The target is a DUF4265 domain-containing protein from Thalassovita.

Target sequence: MANIGKLTIDLPDDAEHGRASENIFVEGLGHDRYRLQSTPFFATGLSYRDIVIARKRGSQLVFEKLLFIGGHSSYRIRPSDHAGQRAFRTYWTPLRDLGCTYDEGNFGYLLYAVDIPPDTDIATARALLEAGTAAGVWEVEEGAVGHLVVKS

Starting minibinder sequence: MVEVEFASGRLRLVELDGRRIVEVRLPGWRRPMLIELEPIEDFFAEDDPDYRNIMPGGFDRPPTAEERRQLRAAARRLRAALR

This is the structural model for those sequences.
Amino acid sequence: MANIGKLTIDLPDDAEHGRASENIFVEGLGHDRYRLQSTPFFATGLSYRDIVIARKRGSQLVFEKLLFIGGHSSYRIRPSDHAGQRAFRTYWTPLRDLGCTYDEGNFGYLLYAVDIPPDTDIATARALLEAGTAAGVWEVEEGAVGHLVVKS
Amino acid sequence: MVEVEFASGRLRLVELDGRRIVEVRLPGWRRPMLIELEPIEDFFAEDDPDYRNIMPGGFDRPPTAEERRQLRAAARRLRAALR
Repeated sequence: MANIGKLTIDLPDDAEHGRASENIFVEGLGHDRYRLQSTPFFATGLSYRDIVIARKRGSQLVFEKLLFIGGHSSYRIRPSDHAGQRAFRTYWTPLRDLGCTYDEGNFGYLLYAVDIPPDTDIATARALLEAGTAAGVWEVEEGAVGHLVVKS
Repeated sequence: MVEVEFASGRLRLVELDGRRIVEVRLPGWRRPMLIELEPIEDFFAEDDPDYRNIMPGGFDRPPTAEERRQLRAAARRLRAALR
């Protein structure tokens, strides 16, 4: 039976969002190993399906280190207050068609945690994310890259 | 670039997102396994019966016993090359 838990990730104190930590769902794999079951909104260096080592600190399960890279990449997009829902859909639809998904979070503002699965061409996904930024539809931040990028 | 080839595949040290990561390739795998450098020898030293649960999406099948032996030897060679 899968062991579903909540992982606490301590965040850098110099981060612009001002949060001290982030909680995400994980699946316990035994031997202090956990697989991420969601895409982080704030933590960097971690993506959906990565496997990490975590330890108990009091009642909290706390991230210690990355163990295996699951091949997904994570980005965040913050929709512009001025662009509207139709513009968002116009720029998001091509990303969805590539296989990308997002989770919506509300932190006083909307933030979308974007997952780029391993089979998606990350160069194309990056270009589409940048197109939305260039059009003023959203701001984008790279969270983690789990795709191998081939240099030409 | 540091790379170790063996009979069934290869290990390659790559930089990914500012981290030194080991890319592991074996025959029949659609994508490489990507593992942090530190745990690599210990991972292949263990006979973990449930590789599919641990490394989904990295490969279509677990390494064979012979492949694990080759990987352990290759991991030692990779570490030695970094000293």

All structures and binding outcomes here are computed by a model, not measured.

## Candidate 1

What happens when the binder takes V to L at position 14, E to H at 36 and D to N at 48? Its E36, on strand 4, lies against the target's L66 and L67 and pairs backbones with L67. V14 only grazes the target's L148, and D48 its R33.

The candidate ranks worse than the starting design, which is kept. No reliable binding arrangement emerges, so the cause is unclear.

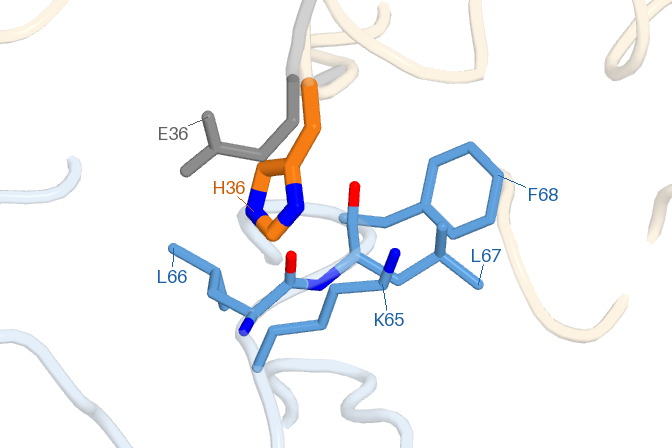
E to H at position 36, overlaid on the earlier pose near target K65 to F68, with the old side chain gray, the new one orange and target residues blue. Here and below, any dashes link polar atoms that lie close in one sampled model; the text follows the consensus of the predictions, so the two can differ.

## Candidate 2

How does the binder fare with E to M at position 36 and P to T at 56? E36 rests on the target's L66 and L67, while P56, in helix 2, has no steady contact.

It is predicted to bind far more tightly and becomes the best design so far. M36 keeps the packing and backbone pairing, and T56 brushes the target's R35 and R49. Nonpolar methionine probably suits the leucines better than a charged group does, though either change could contribute.

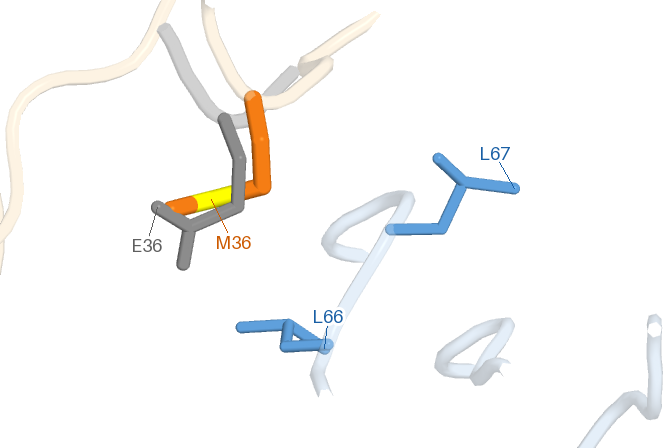
E to M at position 36, beside target L66 and L67.

## Candidate 3

What follows from L to A at position 16, D to E at 17 and F to N at 43? Binder L16, on strand 2, touches the target's I69 and G146. D17 rests on target V145 and hydrogen-bonds to its backbone, and F43, in helix 1, meets target F68.

Predicted binding is much weaker, and the model cannot place the binder with confidence. Losing nonpolar bulk at 16 and 43 is a plausible cause.

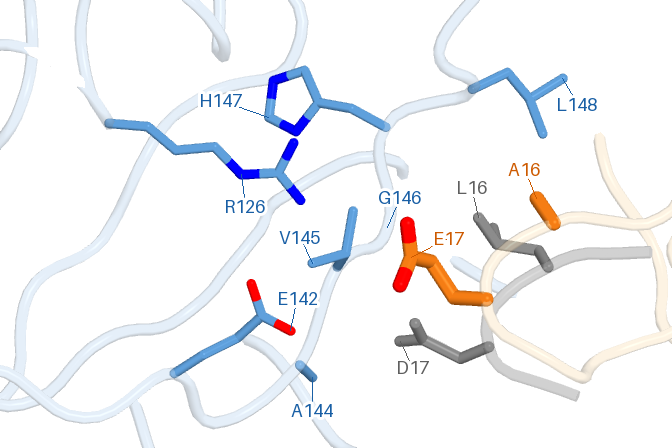
D to E at position 17 and L to A at 16, near target E142 and A144 to L148.

## Candidate 4

What do R to I at position 31 and N to G at 53 do? The binder's loop residue R31 packs against target P118 and forms a salt bridge with D119. Its N53 touches target L29 and hydrogen-bonds to that backbone.

The candidate ranks far worse. I31 still reaches P118 but cannot form the salt bridge, and G53 trades L29 for a backbone hydrogen bond to target R35. The lost charge pair may matter, as may glycine's tendency to loosen a helix.

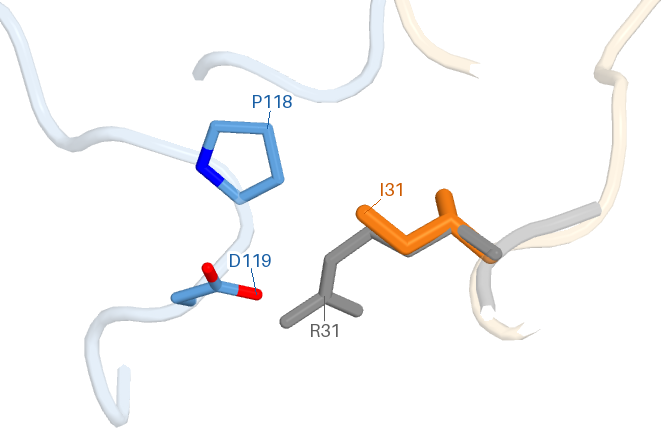
R to I at position 31, with target P118 and D119.

## Candidate 5

Where do L to D at position 16, E to A at 23 and L to R at 34 lead? All lie on binder strands. L16 and L34 cover the target's I69, L34 also pairs backbones with it, and E23 touches target L148.

The binder is predicted to bind far worse, with no dependable pose. Charges likely fit poorly where leucines covered a nonpolar surface.

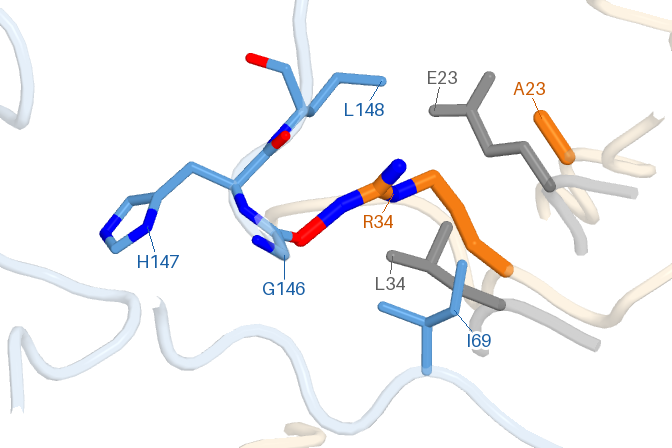
L to R at position 34 and E to A at 23, near target I69 and G146 to L148.

## Candidate 6

What is the effect of L to I at position 16 and T to V at 56? Binder L16 sits on target I69 and G146, and T56 lightly touches target R35 and R49.

This pair ranks worse. I16 keeps both partners and adds target L148, while V56 has no steady contact and binder N53 slips off target L29. The contacts offer no clear explanation.

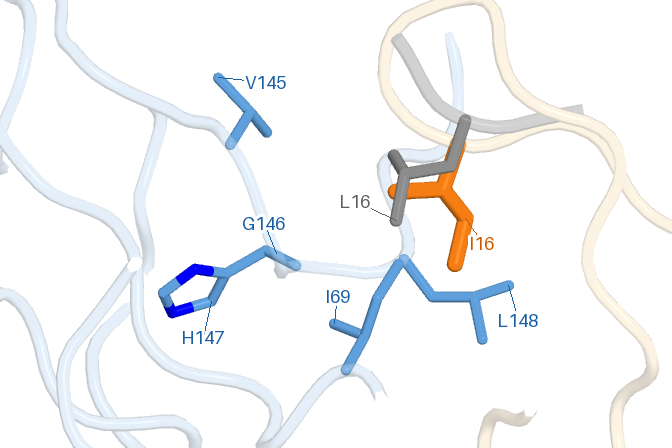
L to I at position 16, among target I69 and V145 to L148.

## Candidate 7

How do P to E at position 39, D to E at 47 and Y to E at 51 play out? Binder P39, in helix 1, leans on target L67. The other two have no lasting contact.

Tighter binding is predicted, making this the best design so far. E39 keeps L67 and adds packing and a salt bridge with target K65, while binder D48 gains a bridge to target R33. E47 and E51 stay clear of the target. Charge pairing is a likely reason, though no change is tested alone.

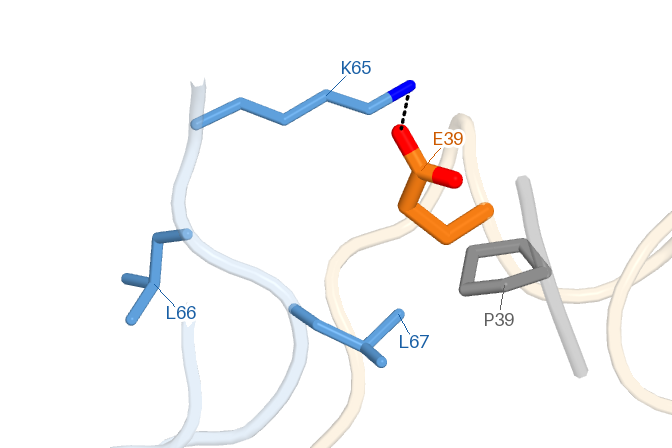
P to E at position 39, beside target K65, L66 and L67.

## Candidate 8

What comes of I to V at position 35, M to E at 36, F to Y at 43 and D to E at 48? Binder I35 and M36 together cover target L66 to F68. F43 touches target R33 and F68, and D48 bridges to R33.

The ranking is far worse, and no trustworthy pose is found. A smaller side chain at 35 and more polar ones at 36 and 43 may weaken the cover over this nonpolar stretch.

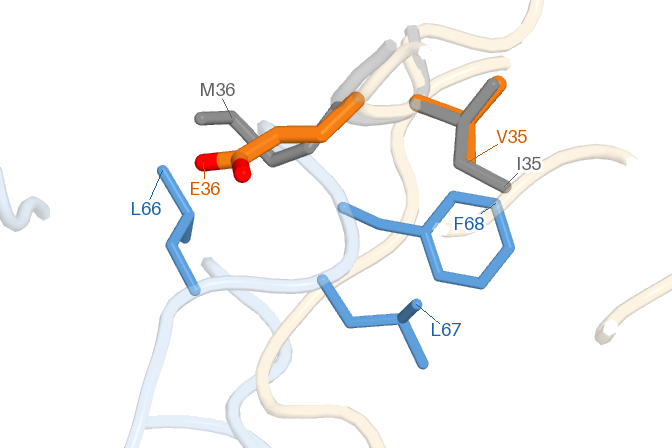
M to E at position 36 and I to V at 35, overlaid on the earlier pose near target L66 to F68.

## Candidate 9

What about P to E at position 27, in a binder loop, and I to V at 40, in helix 1? Neither residue steadily touches the target.

The candidate ranks about the same and is not kept. The new side chains also stay out of the interface, which probably explains the tolerance.

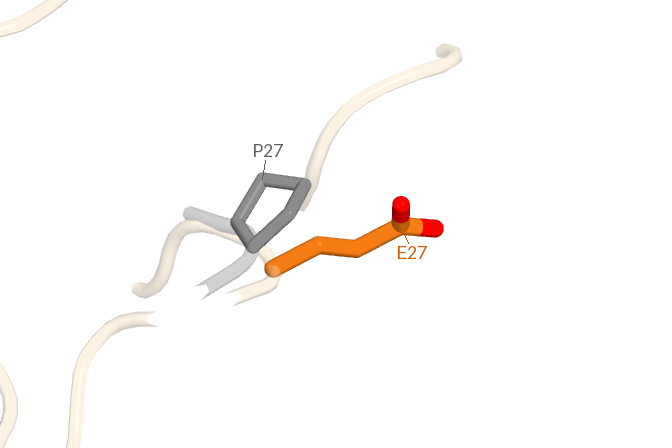
P to E at position 27, with no target residue close enough to draw.

## Candidate 10

How does the binder respond to L to F at position 16, E to G at 39 and D to E at 50? Its L16 contacts target I69 and G146, E39 contacts K65 and L67, and D50 skims L29 and G30.

It is predicted to bind much more weakly. F16 moves to target V145, L148 and V149, and binder D17 loses V145. G39 gives up the K65 salt bridge, and E50 has no steady contact. The ring may be too bulky for leucine's place, and the lost bridge may add to the cost.

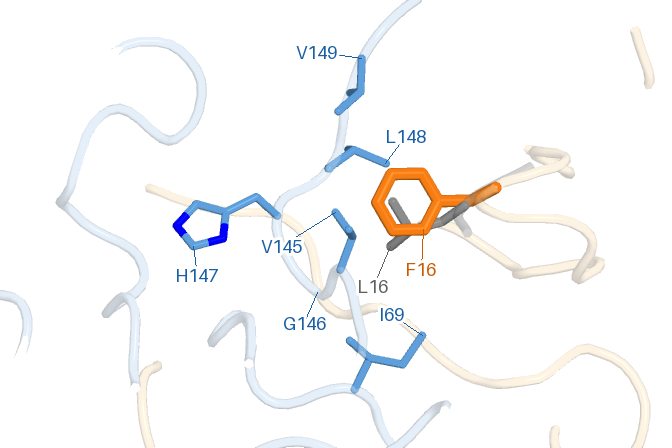
L to F at position 16, with target I69 and V145 to V149.

## Candidate 11

What results from I to E at position 35, M to H at 36 and F to I at 43? These binder residues cover the target's L66 to F68, with F43 also reaching R33.

Far worse binding is predicted, and the binder's placement is uncertain. Polar side chains on strand 4 probably match the target's leucines and phenylalanine poorly.

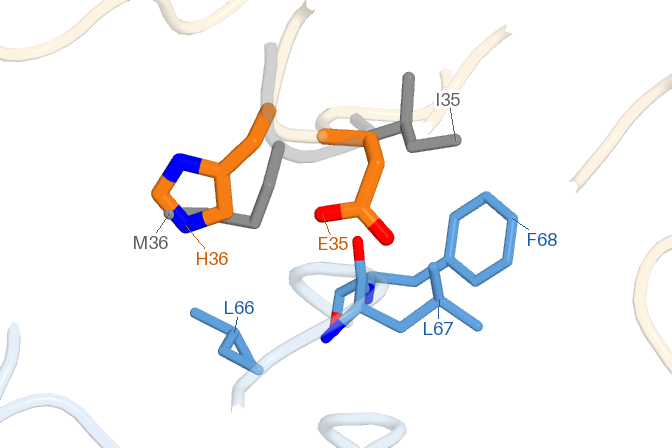
M to H at position 36 and I to E at 35, overlaid on the earlier pose near target L66 to F68.

## Candidate 12

What happens with D to E at position 48 and I to V at 54? Binder D48 forms a salt bridge with target R33, and I54, in helix 2, packs against R33 and F68.

The ranking hardly moves, so the best design so far stands. E48 instead hydrogen-bonds to target H31, and V54 touches target L29 and I51. This region appears able to exchange partners at little cost.

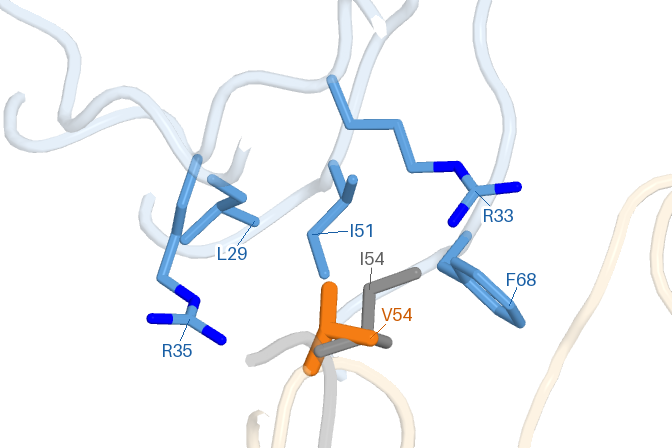
I to V at position 54, among target L29, R33, R35, I51 and F68.

## Candidate 13

How do I to M at position 21, P to E at 32 and F to Y at 59 affect the binder? Its I21, on strand 3, rests on target I69. P32 just reaches target L148, and F59 just reaches F68.

The candidate ranks much worse. M21 still meets I69, E32 and Y59 lose their faint contacts, and binder D17 and R19 each lose an interaction with target V145. A disturbance of that neighboring turn may be involved, but the contacts leave the size of the drop unexplained.

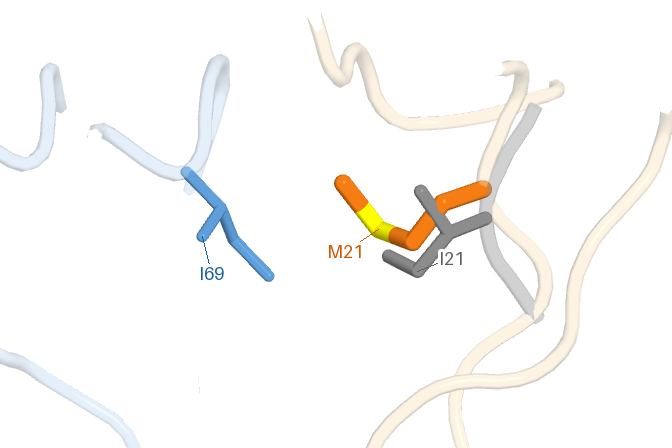
I to M at position 21, against target I69.

## Candidate 14

What do D to E at position 48 and R to A at 69 bring? Binder D48 pairs with target R33, while binder R69, in helix 3, makes no steady contact.

Predicted binding is essentially unchanged, and neither change is kept. E48 only brushes target H31, and A69 stays away from the target. The salt bridge from position 48 seems dispensable.

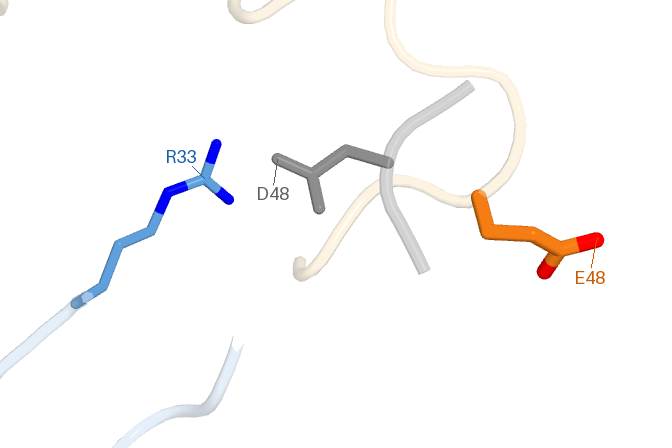
D to E at position 48, near target R33.

## Candidate 15

What follows L to E at position 16, L to T at 34, I to V at 35 and M to Q at 36? Together these binder residues cover the target's L66 to I69.

The binder is predicted to bind far more weakly and finds no convincing pose. Every replacement is smaller or more polar, which likely strips away nonpolar packing.

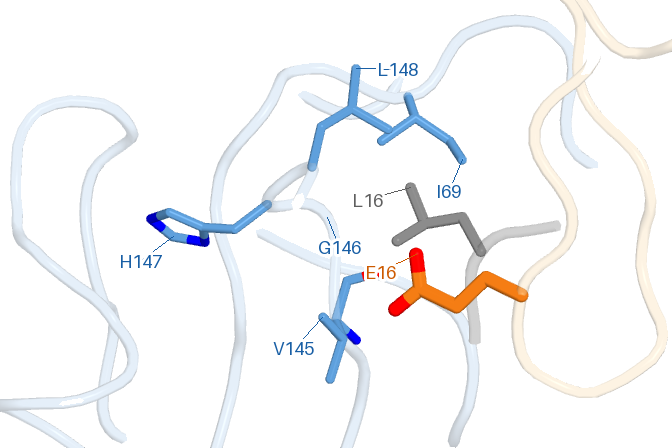
L to E at position 16, overlaid on the earlier pose near target I69 and V145 to L148.

## Candidate 16

What is the outcome of D to N at position 17, E to T at 23, E to K at 39 and P to N at 49? Binder D17 holds target V145 but sits near the like-charged E142. E23 touches target L148, E39 bridges to target K65, and P49 has no steady partner.

This set ranks far worse. N17 keeps V145 and removes the like-charge pairing, T23 keeps L148, and N49 remains unengaged. K39, however, puts a positive charge beside K65, and that repulsion is a likely contributor.

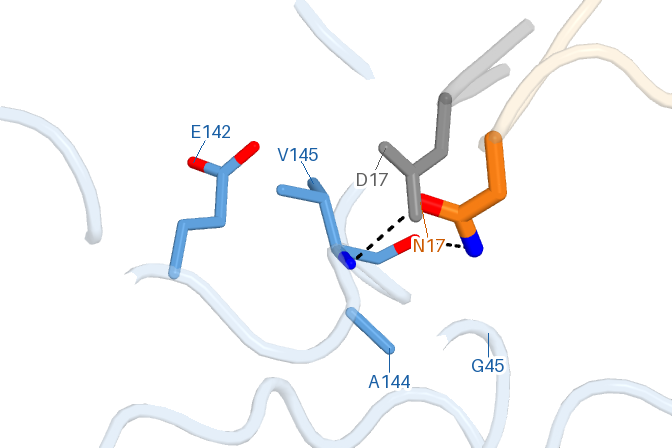
D to N at position 17, with target G45, E142, A144 and V145.

## Candidate 17

How does the design fare with I to V at position 21, I to S at 35, M to G at 36 and E to Q at 39? Binder I21 touches target I69, I35 and M36 cover L66 to F68, and E39 pairs with K65.

Much weaker binding is predicted, without a reliable pose. The changes remove both nonpolar bulk and a charge, and glycine may also destabilize the pairing strand.

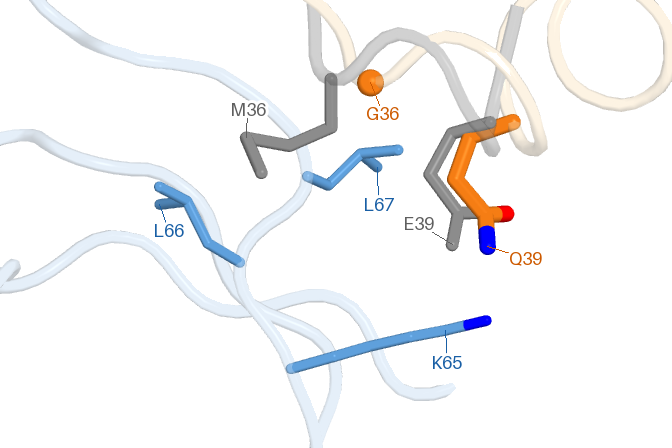
E to Q at position 39 and M to G at 36, overlaid on the earlier pose near target K65 to L67.

## Candidate 18

What comes of I to V at position 40, D to E at 48, I to V at 54 and F to A at 59? Binder I40 has no steady contact, D48 bridges to target R33, I54 touches R33 and F68, and F59 grazes F68.

The candidate is predicted to bind better and becomes the best design so far. None of the new residues steadily touches the target, though binder R19 regains packing on target L66. The contacts do not account well for the gain. The first three changes appeared in neutral candidates, which points tentatively to A59 or to the combination.

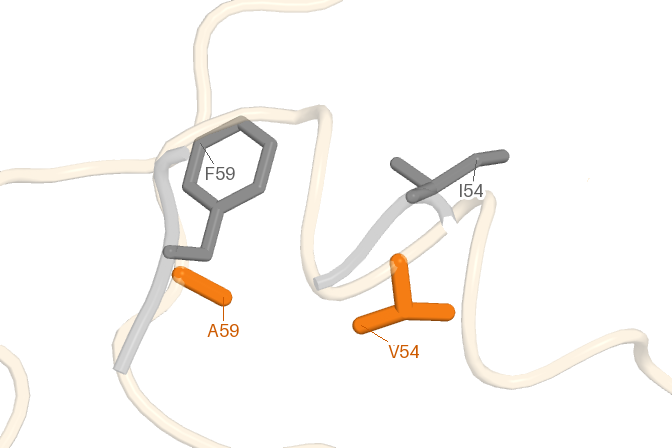
I to V at position 54 and F to A at 59, with the old binder overlaid on the new pose and no target residue close enough to draw.

## Candidate 19

What do L to D at position 16 and R to Y at 52 do? Binder L16 lies on target I69 and G146, and R52 hydrogen-bonds to the backbone of target L29.

The result ranks far worse. The binder shifts: D16 touches target L148 instead, Y52 has no steady contact, and D17 lets go of target V145. New bonds from binder E51 to target H31 and R33 apparently do not compensate. Aspartate is probably a poor partner for I69, though the lost hydrogen bond may also count.

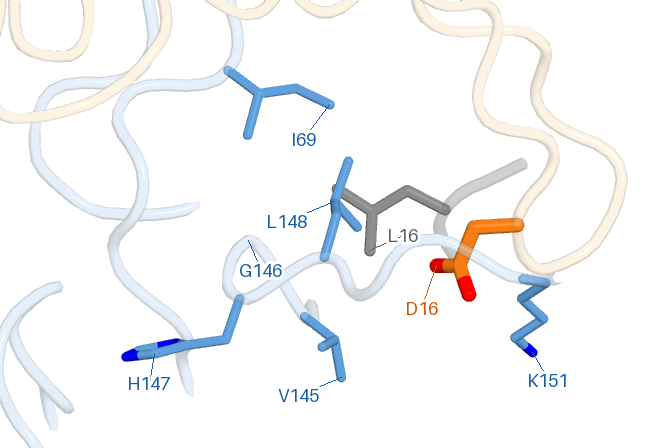
L to D at position 16, near target I69, V145 to L148 and K151.

## What the target wants

The best design overall is candidate 18, which also carries the changes of candidates 2 and 7. It ranks far better than the start and has a confidently predicted interface.

Its sequence: MVEVEFASGRLRLVELDGRRIVEVRLPGWRRPMLIMLEEVEDFFAEEEPDERNVMTGGADRPPTAEERRQLRAAARRLRAALR

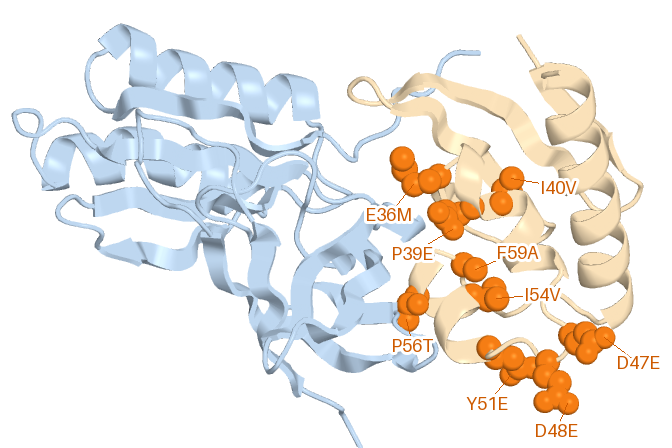
The whole final complex, with the target pale blue, the binder pale orange and side chains that differ from the start as orange spheres.

The predictions favor a binder strand that pairs backbones with the target's L67 and I69 and covers L66 to I69 with sizeable nonpolar side chains: L34, I35 and M36, supported by L16, I21 and F43. Every candidate that replaces binder L16 ranks worse, though always alongside other changes.

Around this core, they favor an acid at binder position 39 facing target K65, an arginine at 31 facing target D119, and hydrogen bonds from binder D17 and R19 to the backbone of target V145. Conservative changes at binder positions 40, 48 and 54 are tolerated.

Because the changes came in groups, these individual preferences remain inferences. The predictions argue against shrinking the nonpolar core, putting charges into it, placing a bulky ring at binder position 16, or setting a positive charge beside the target's K65.